The starting design is an 86-residue helical minibinder that rests its first and fourth helices against a DUF3467 domain-containing protein from Bacillaceae. The target sequence may represent just one domain of that protein.

Starting design: SRKRKEIAKSAVERYMEQFADSPELAEILEELYELVEKGSKGVTESDFERILEKLYRLKRQNPELSDALQEIDPLFFYIKQFLLNN

Target: MAIEQLDLRVSGVDFTYANGNIDVIRLRFNVTDPTNEINASGRVQVSQEEYFSSQGLVALADLARDKLIERLEGSKEEPEAE

Folding the sequences together gives this model.
Amino acid sequence: MAIEQLDLRVSGVDFTYANGNIDVIRLRFNVTDPTNEINASGRVQVSQEEYFSSQGLVALADLARDKLIERLEGSKEEPEAE
Amino acid sequence: SRKRKEIAKSAVERYMEQFADSPELAEILEELYELVEKGSKGVTESDFERILEKLYRLKRQNPELSDALQEIDPLFFYIKQFLLNN
Repeated sequence: MAIEQLDLRVSGVDFTYANGNIDVIRLRFNVTDPTNEINASGRVQVSQEEYFSSQGLVALADLARDKLIERLEGSKEEPEAE
Repeated sequence: SRKRKEIAKSAVERYMEQFADSPELAEILEELYELVEKGSKGVTESDFERILEKLYRLKRQNPELSDALQEIDPLFFYIKQFLLNN
């Protein structure tokens, strides 16, 4: 039986500028759950190179998904002692 | 660097395809492409000031292009900063 995938979509892109330069790029995302159990939205920061290397909303959604997963998993370099 | 130049060229080419039906947007994108090809040694701040003025005029004169021009704005600043700030 297939598990219904959460649908992550990019709803917008926010740019901030400092001294006439792009400072921060954030992708706004929403998660749609066909089962109505999960409700999530937010923003993830991306680099200029990541953003301009991405073609279209599908690629931006993939980028946002990757960034969200990174935030959910966090660093695993060293577990806490004992 | 060369990576940023290739990213900028590819991005401009994609926007050219996306907005191919708009002669006004195509002109802006062609001007940006030319500046990317020239590189840091061939461009001045005045080159970018000229393009920015065109973007402002198009937004005011063409309300139907407003969303497209808002997509082009960050591409303009990305290109400007890497070419002028090296």

From binder helix 1, R4 forms a salt bridge with target E49, I7 lies against target E49 and F52, and A11 and R14 also meet F52. From helix 4, P74 touches target F15, L75 touches target F52, and F77 covers target Y17 and I22. Binder Y78 sits against target Q48 and F52, while Q81 and N85 reach target N21.

All structures and binding changes here are computed predictions, with no measurement to confirm them.

## Round 1: P74R

Problem: The starting design is the current lead. What does P74R, in helix 4, do to it?

Solution: Predicted binding is greatly reduced. Proline rests on the ring of target F15, whereas the arginine variant cannot be placed reliably on the target. A long, charged side chain probably fits poorly against this aromatic surface.

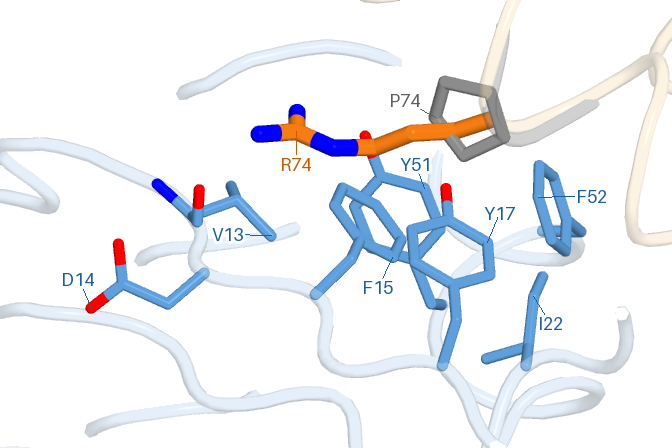
P74R is overlaid on the earlier pose near target F15, Y17 and F52, with the old side chain gray, the new one orange and target residues blue. Here and below, any dashes link polar atoms that lie close in one sampled model; the description keeps to bonds found in a majority of the models.

## Round 2: Y78R

Problem: How does Y78R, one turn farther along helix 4, fare?

Solution: It comes out far behind in the prediction. Tyrosine lies against target Q48 and F52 and hydrogen-bonds to E49, and with arginine no dependable pose emerges. Although arginine could pair with a glutamate, the result suggests that the ring matters more.

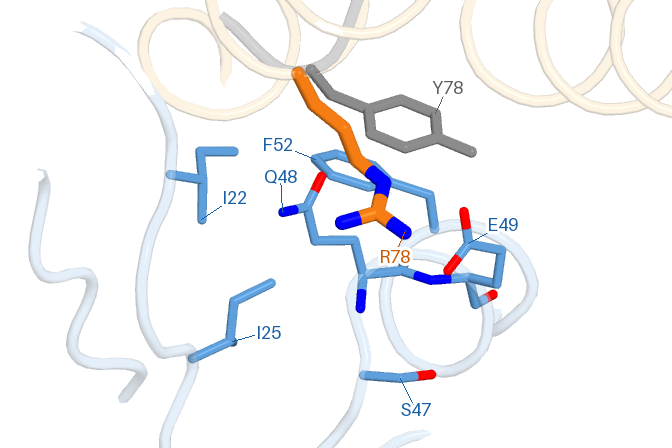
Y78R is laid onto the earlier pose beside target Q48, E49 and F52.

## Round 3: I7V, Y15K, Q81P, N85D

Problem: What follows from I7V and Y15K in helix 1, Q81P in helix 4 and N85D in the tail?

Solution: The set is computed to be strongly unfavorable, leaving the binder's placement uncertain. In the current lead, I7 meets target E49 and F52, binder Y15 only grazes the target, Q81 hydrogen-bonds to target Q48 and the I22 backbone, and N85 to target N21. Proline cannot make glutamine's bonds and may distort the helix, but no substitution can be singled out.

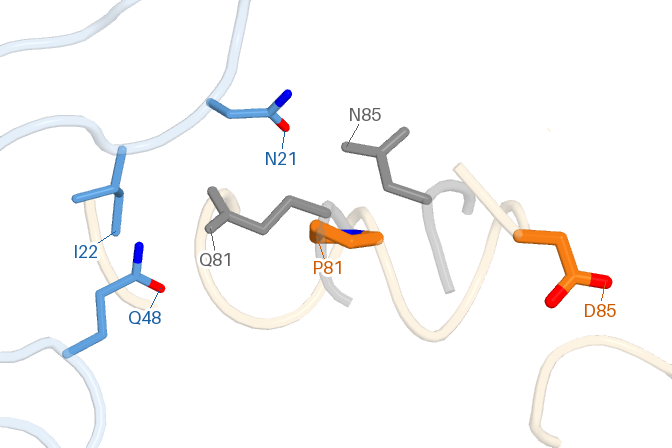
Q81P and N85D appear with target N21, I22 and Q48.

## Round 4: D73H

Problem: Does D73H, in helix 4, alter predicted binding?

Solution: Predicted binding is essentially unchanged. Aspartate has no lasting target contact, while histidine leans on target Y17 and hydrogen-bonds to it. The contacts do not explain why this brings no gain, and D73 stays.

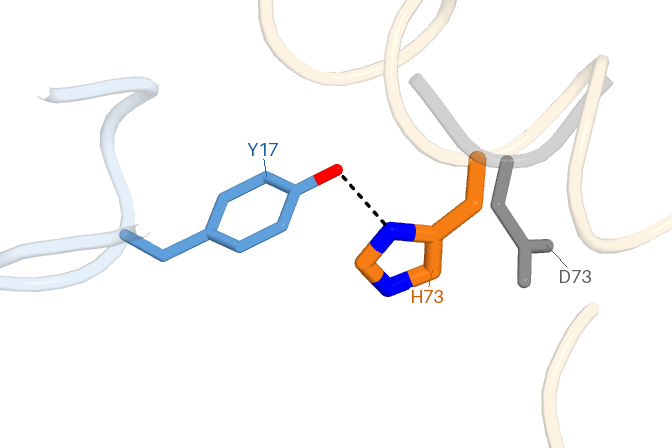
D73H is shown beside target Y17.

## Round 5: I7N, Y78I

Problem: What happens when I7N in helix 1 joins Y78I in helix 4?

Solution: The pair falls far behind in the prediction, with no trustworthy pose. Both original residues touch target F52. Asparagine brings a polar group to that greasy patch and isoleucine lacks tyrosine's flat face, so either could be responsible.

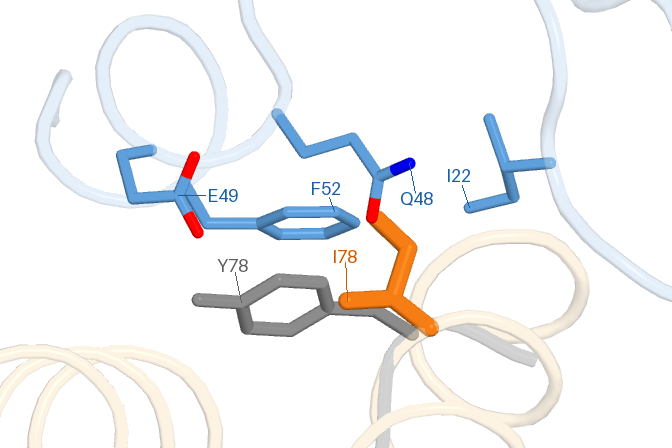
Y78I is superimposed on the earlier pose near target Q48, E49 and F52.

## Round 6: P74A, Y78F

Problem: How do P74A and Y78F, both in helix 4, compare with the current lead?

Solution: They come out ahead in the prediction, and both are carried forward. Alanine keeps the contact with target F15, which binder Q70 now touches too. Phenylalanine stays against target Q48 and F52 but gives up the hydrogen bond to E49, so that bond appears dispensable. This round alone cannot divide the credit.

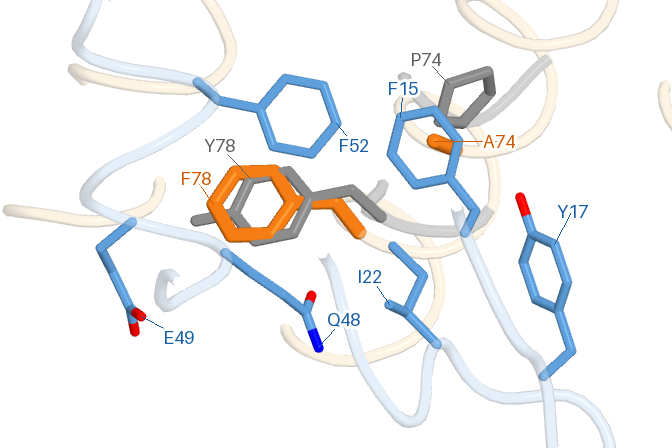
Y78F and P74A are drawn with target F15, Q48, E49 and F52.

## Round 7: Y15L, Q70V

Problem: What is the effect of Y15L in helix 1 with Q70V in helix 4?

Solution: The pair is computed to be about neutral and is not kept. Leucine loses tyrosine's faint contact with target Y51 and F52. Valine still touches target F15 but lacks glutamine's hydrogen bond to the target V13 backbone. Neither lost interaction seems essential.

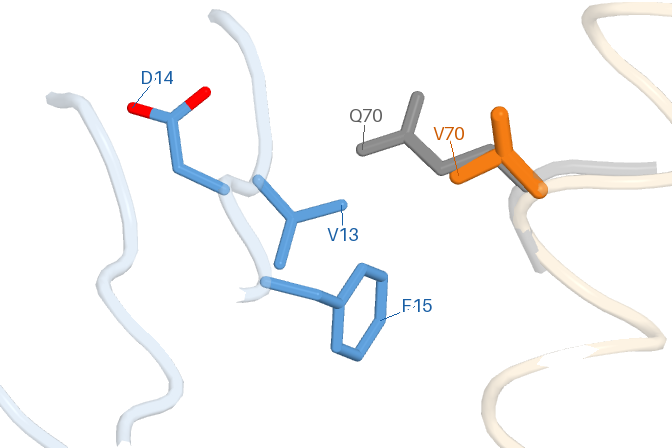
Q70V is shown near target V13, D14 and F15.

## Round 8: Q70I, D73V, F78L, N86Q

Problem: How does the design respond to Q70I, D73V and F78L in helix 4, plus N86Q at the chain's end?

Solution: Predicted binding drops sharply, and no convincing complex forms. Beforehand, Q70 meets target V13 and F15, D73 brushes target Y17, F78 lies on target Q48 and F52, and N86 has no regular partner. Losing the binder's ring at 78 is a plausible cause, though it is not isolated.

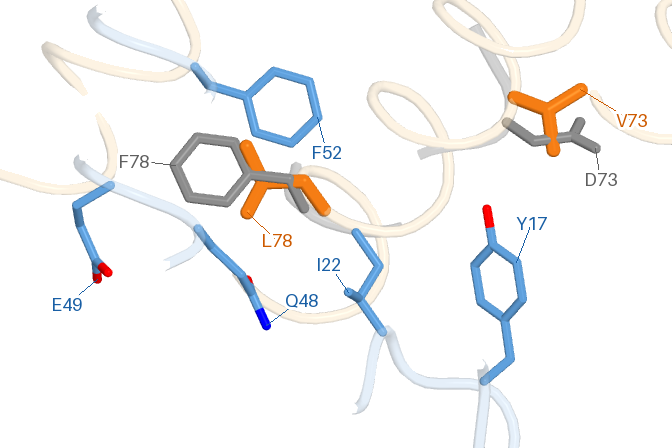
F78L and D73V appear with target Y17, Q48 and F52.

## Round 9: L75W, F78L

Problem: What if helix 4 gains one ring and loses another, through L75W and F78L?

Solution: The exchange is computed to be highly unfavorable. L75 and F78 both press on target F52, and the variant has no reliable pose. Tryptophan may crowd that residue, leucine may cover it too poorly, or both.

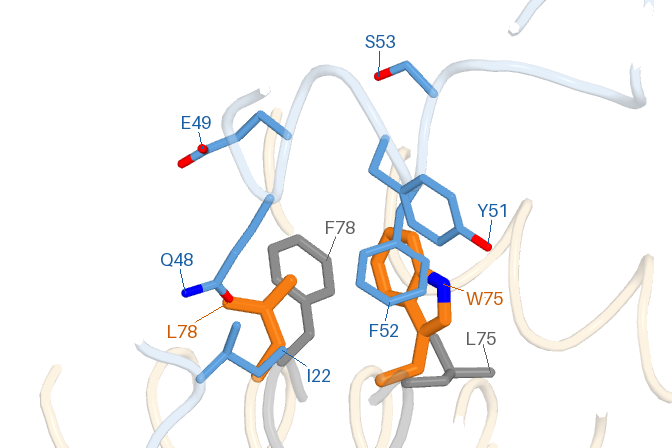
F78L and L75W are overlaid on the earlier pose around target Q48, Y51 and F52.

## Round 10: R4Q, I7S

Problem: Where do R4Q and I7S, both in helix 1, leave the design?

Solution: It lands far behind in the prediction, with its position on the target unresolved. Glutamine lacks the charge for arginine's salt bridge to target E49. Small, polar serine offers little of the surface that isoleucine sets against target E49 and F52. Either loss could loosen helix 1.

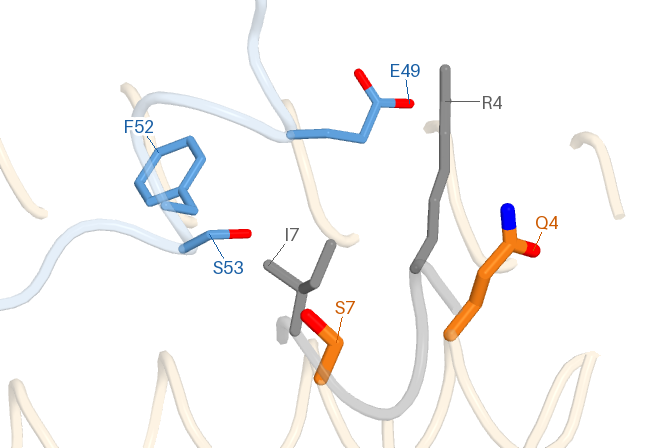
I7S and R4Q are placed on the earlier pose beside target E49, F52 and S53.

## Round 11: R4H, Q70L, E71V, F78T

Problem: What comes of R4H in helix 1 with Q70L, E71V and F78T in helix 4?

Solution: Predicted binding is severely reduced, and no credible pose remains. The set removes the arginine paired with target E49, the glutamine bonded to target V13 and the ring against target F52, while binder E71 only skims target Y51 in the current lead. The result fits earlier losses of the ring without proving that cause.

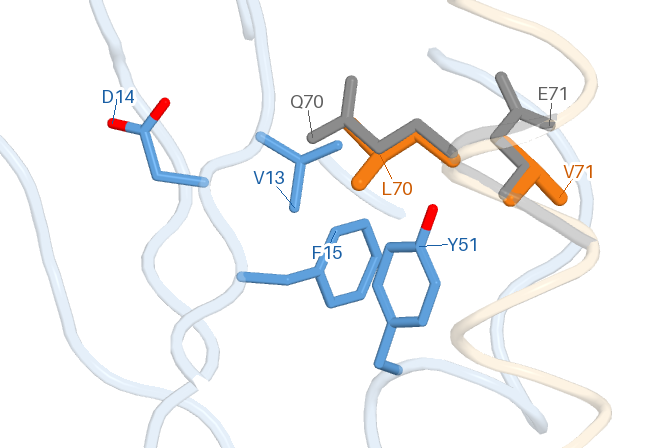
Q70L and E71V are laid onto the earlier pose near target V13, F15 and Y51.

## Round 12: I7V, A74V

Problem: How do two modest substitutions, I7V in helix 1 and A74V in helix 4, perform?

Solution: Together they are computed to be very unfavorable, with no settled placement. Valine shortens the side chain facing target E49 and F52 and enlarges the one facing target F15. It also suits a helix less well than alanine. A gap at one site or strain at the other could account for the loss.

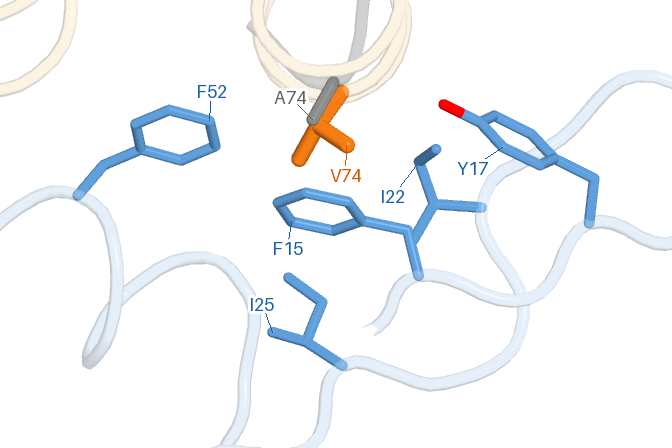
A74V is shown among target F15, Y17, I22 and F52.

## Round 13: K3R

Problem: Does K3R, early in helix 1, make a difference?

Solution: The prediction comes out about level, so K3 stays. Neither side chain holds a persistent target contact here, and both are positive, which probably explains the indifference.

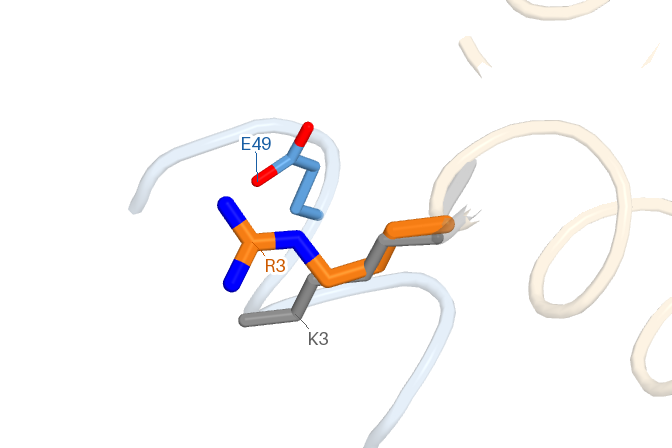
K3R is drawn with target E49.

## Round 14: N86D

Problem: What does N86D do at the binder's C-terminus?

Solution: It leaves predicted binding about where it is and is not adopted. Neither asparagine nor aspartate engages the target steadily, so the added charge presumably faces solvent.

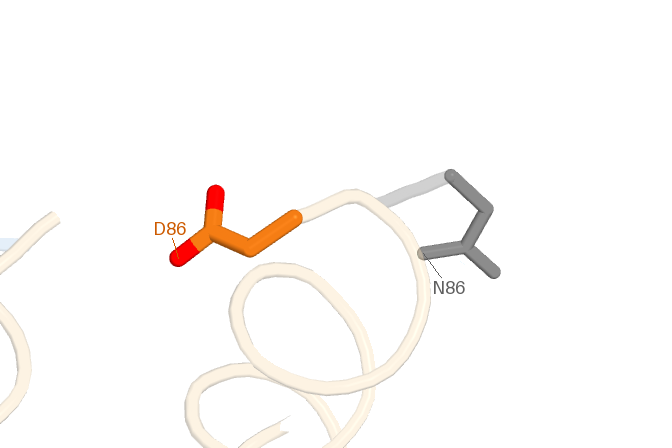
N86D is shown with the old binder laid onto the new pose and no target residue close enough to draw.

## Round 15: I7L

Problem: What happens when I7L swaps one isomer for another in helix 1?

Solution: Predicted binding is reduced, and I7 stays. Leucine keeps the contacts with target E49 and F52 and adds S53, but binder R4 no longer nestles against E49. The different branching may disturb this neighbor, suggesting that shape matters as well as hydrophobicity.

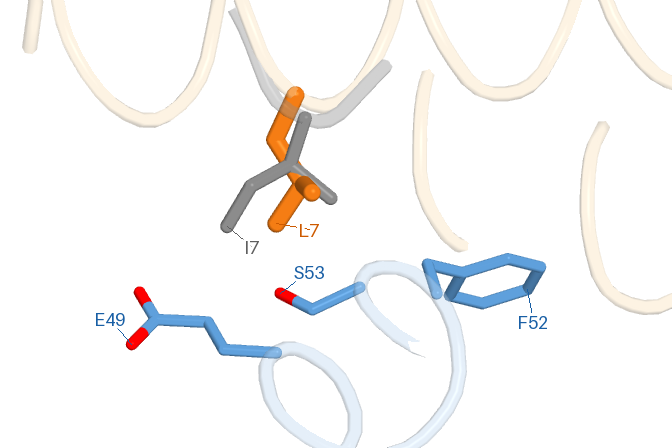
I7L appears beside target E49, F52 and S53.

## Round 16: E24Q, A74P

Problem: How does E24Q in helix 2 fare with A74P, which restores proline to helix 4?

Solution: The variant roughly ties with the current lead in the prediction and is set aside. Binder position 24 stays clear of the target. Proline touches target F15 as alanine does, although binder Q70 stops resting on that ring. Unless E24Q masks an effect, this points to Y78F as the main source of the gain in round 6.

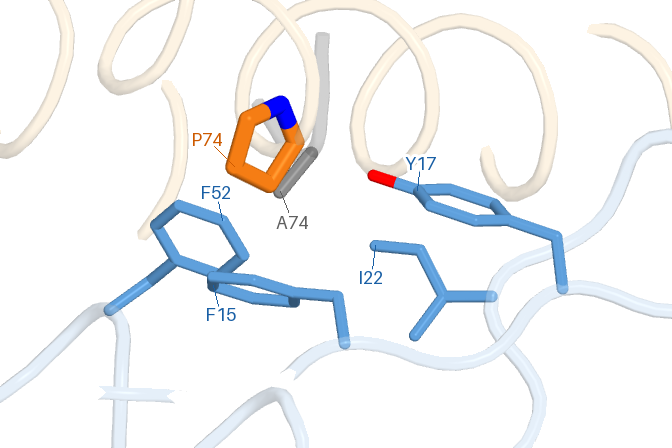
A74P is drawn among target F15, Y17, I22 and F52.

## Round 17: D73K

Problem: What does reversing a charge in helix 4 with D73K bring?

Solution: Predicted binding is improved, and D73K joins the current lead. Aspartate scarcely reaches target Y17, whereas lysine lies against it, and binder F78 gains contact with target E49. Histidine also reaches Y17 in round 4 without benefit, so lysine's flexible chain or positive charge may be what counts on this acidic target.

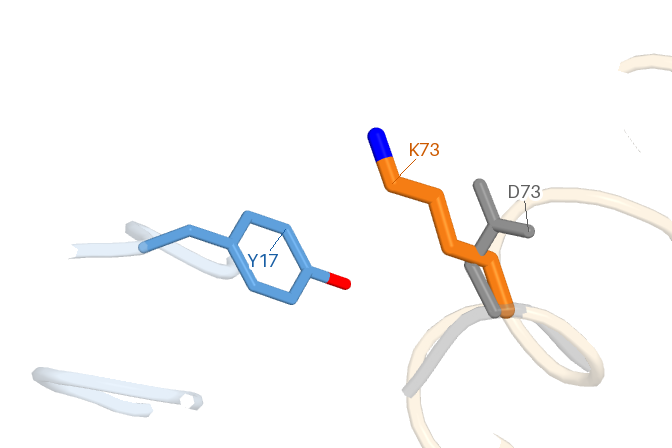
D73K is shown next to target Y17.

## Round 18: K3R, Q61E, L65Y, Q70K

Problem: What results from K3R in helix 1, Q61E in helix 3, and L65Y and Q70K in helix 4?

Solution: The set is computed to be favorable, and all four substitutions are kept. Binder K3 by now forms a salt bridge with target E49, which arginine preserves. Binder positions 61 and 65 have no stable target contact before or after. Like glutamine, K70 bonds to the target V13 backbone and touches F15, though it brings a positive charge near target R28. These contacts do not explain the gain.

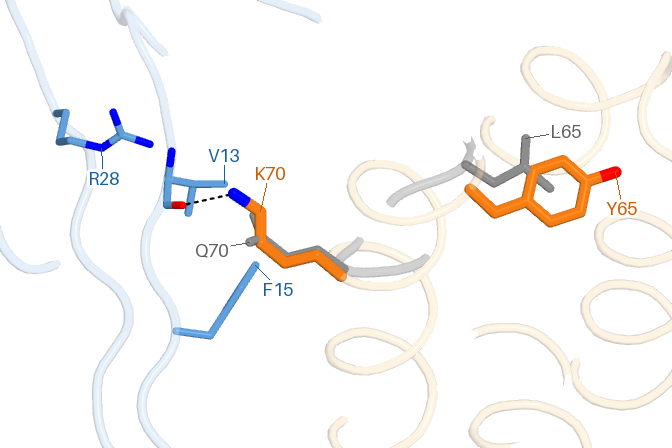
Q70K and L65Y appear with target V13, F15 and R28.

## Round 19: I7L, K73R, A74K, L75M

Problem: How does I7L in helix 1 combine with K73R, A74K and L75M in helix 4?

Solution: The combination comes out far behind in the prediction and yields no reliable complex. In the current lead, I7 and L75 touch target F52, K73 touches target Y17 and A74 touches target F15. A74K recalls the long, charged residue of round 1, and I7L is unfavorable alone, so both are suspects.

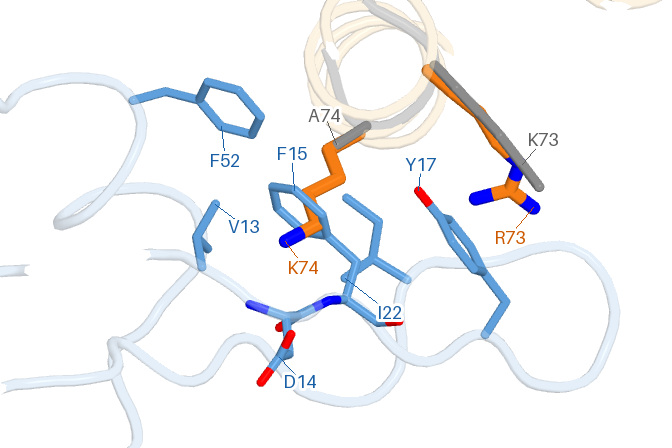
K73R and A74K are overlaid on the earlier pose near target F15, Y17 and F52.

## What this target wants

The best design is that of round 18, which comes out far ahead of the start in the prediction. It carries K3R, Q61E, L65Y, Q70K, D73K, P74A and Y78F.

Final design: SRRRKEIAKSAVERYMEQFADSPELAEILEELYELVEKGSKGVTESDFERILEKLYRLKRENPEYSDALKEIKALFFFIKQFLLNN

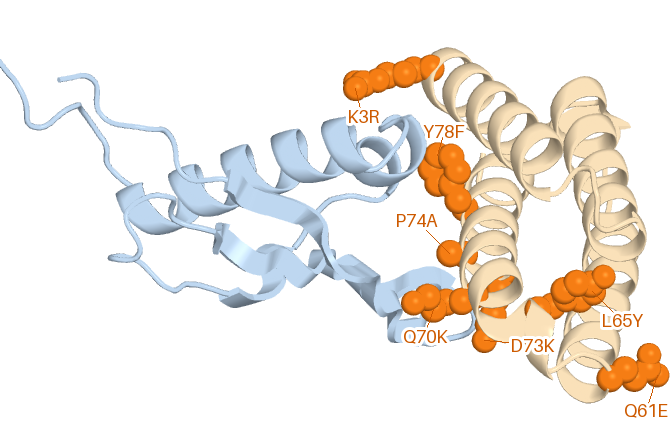
The final complex shows the target in pale blue and the binder in pale orange, with side chains that differ from the start as orange spheres.

The predictions favor a closely fitted hydrophobic cluster around target F52, built from binder I7, A11, L75 and F78. Isoleucine is preferred at 7, even over leucine, and an aromatic ring at 78, where phenylalanine appears best. Against target F15, binder position 74 accepts compact alanine or proline.

Around this core, the favored design sets binder R3 and R4 against target E49 and lysine at 73 against target Y17. Binder position 70 is more tolerant, reaching target F15 as glutamine, valine or lysine. Binder F77 covers target Y17, G20 and I22, while R14, E71 and Q81 supply hydrogen bonds, although none of these four is tested alone.

The predictions argue against long, charged side chains at binder position 74 and against losing the ring at 78. Smaller or polar residues at 7, replacements for R4 or L75, valine at 74 and proline at 81 also warrant caution, but that evidence comes only from combined substitutions.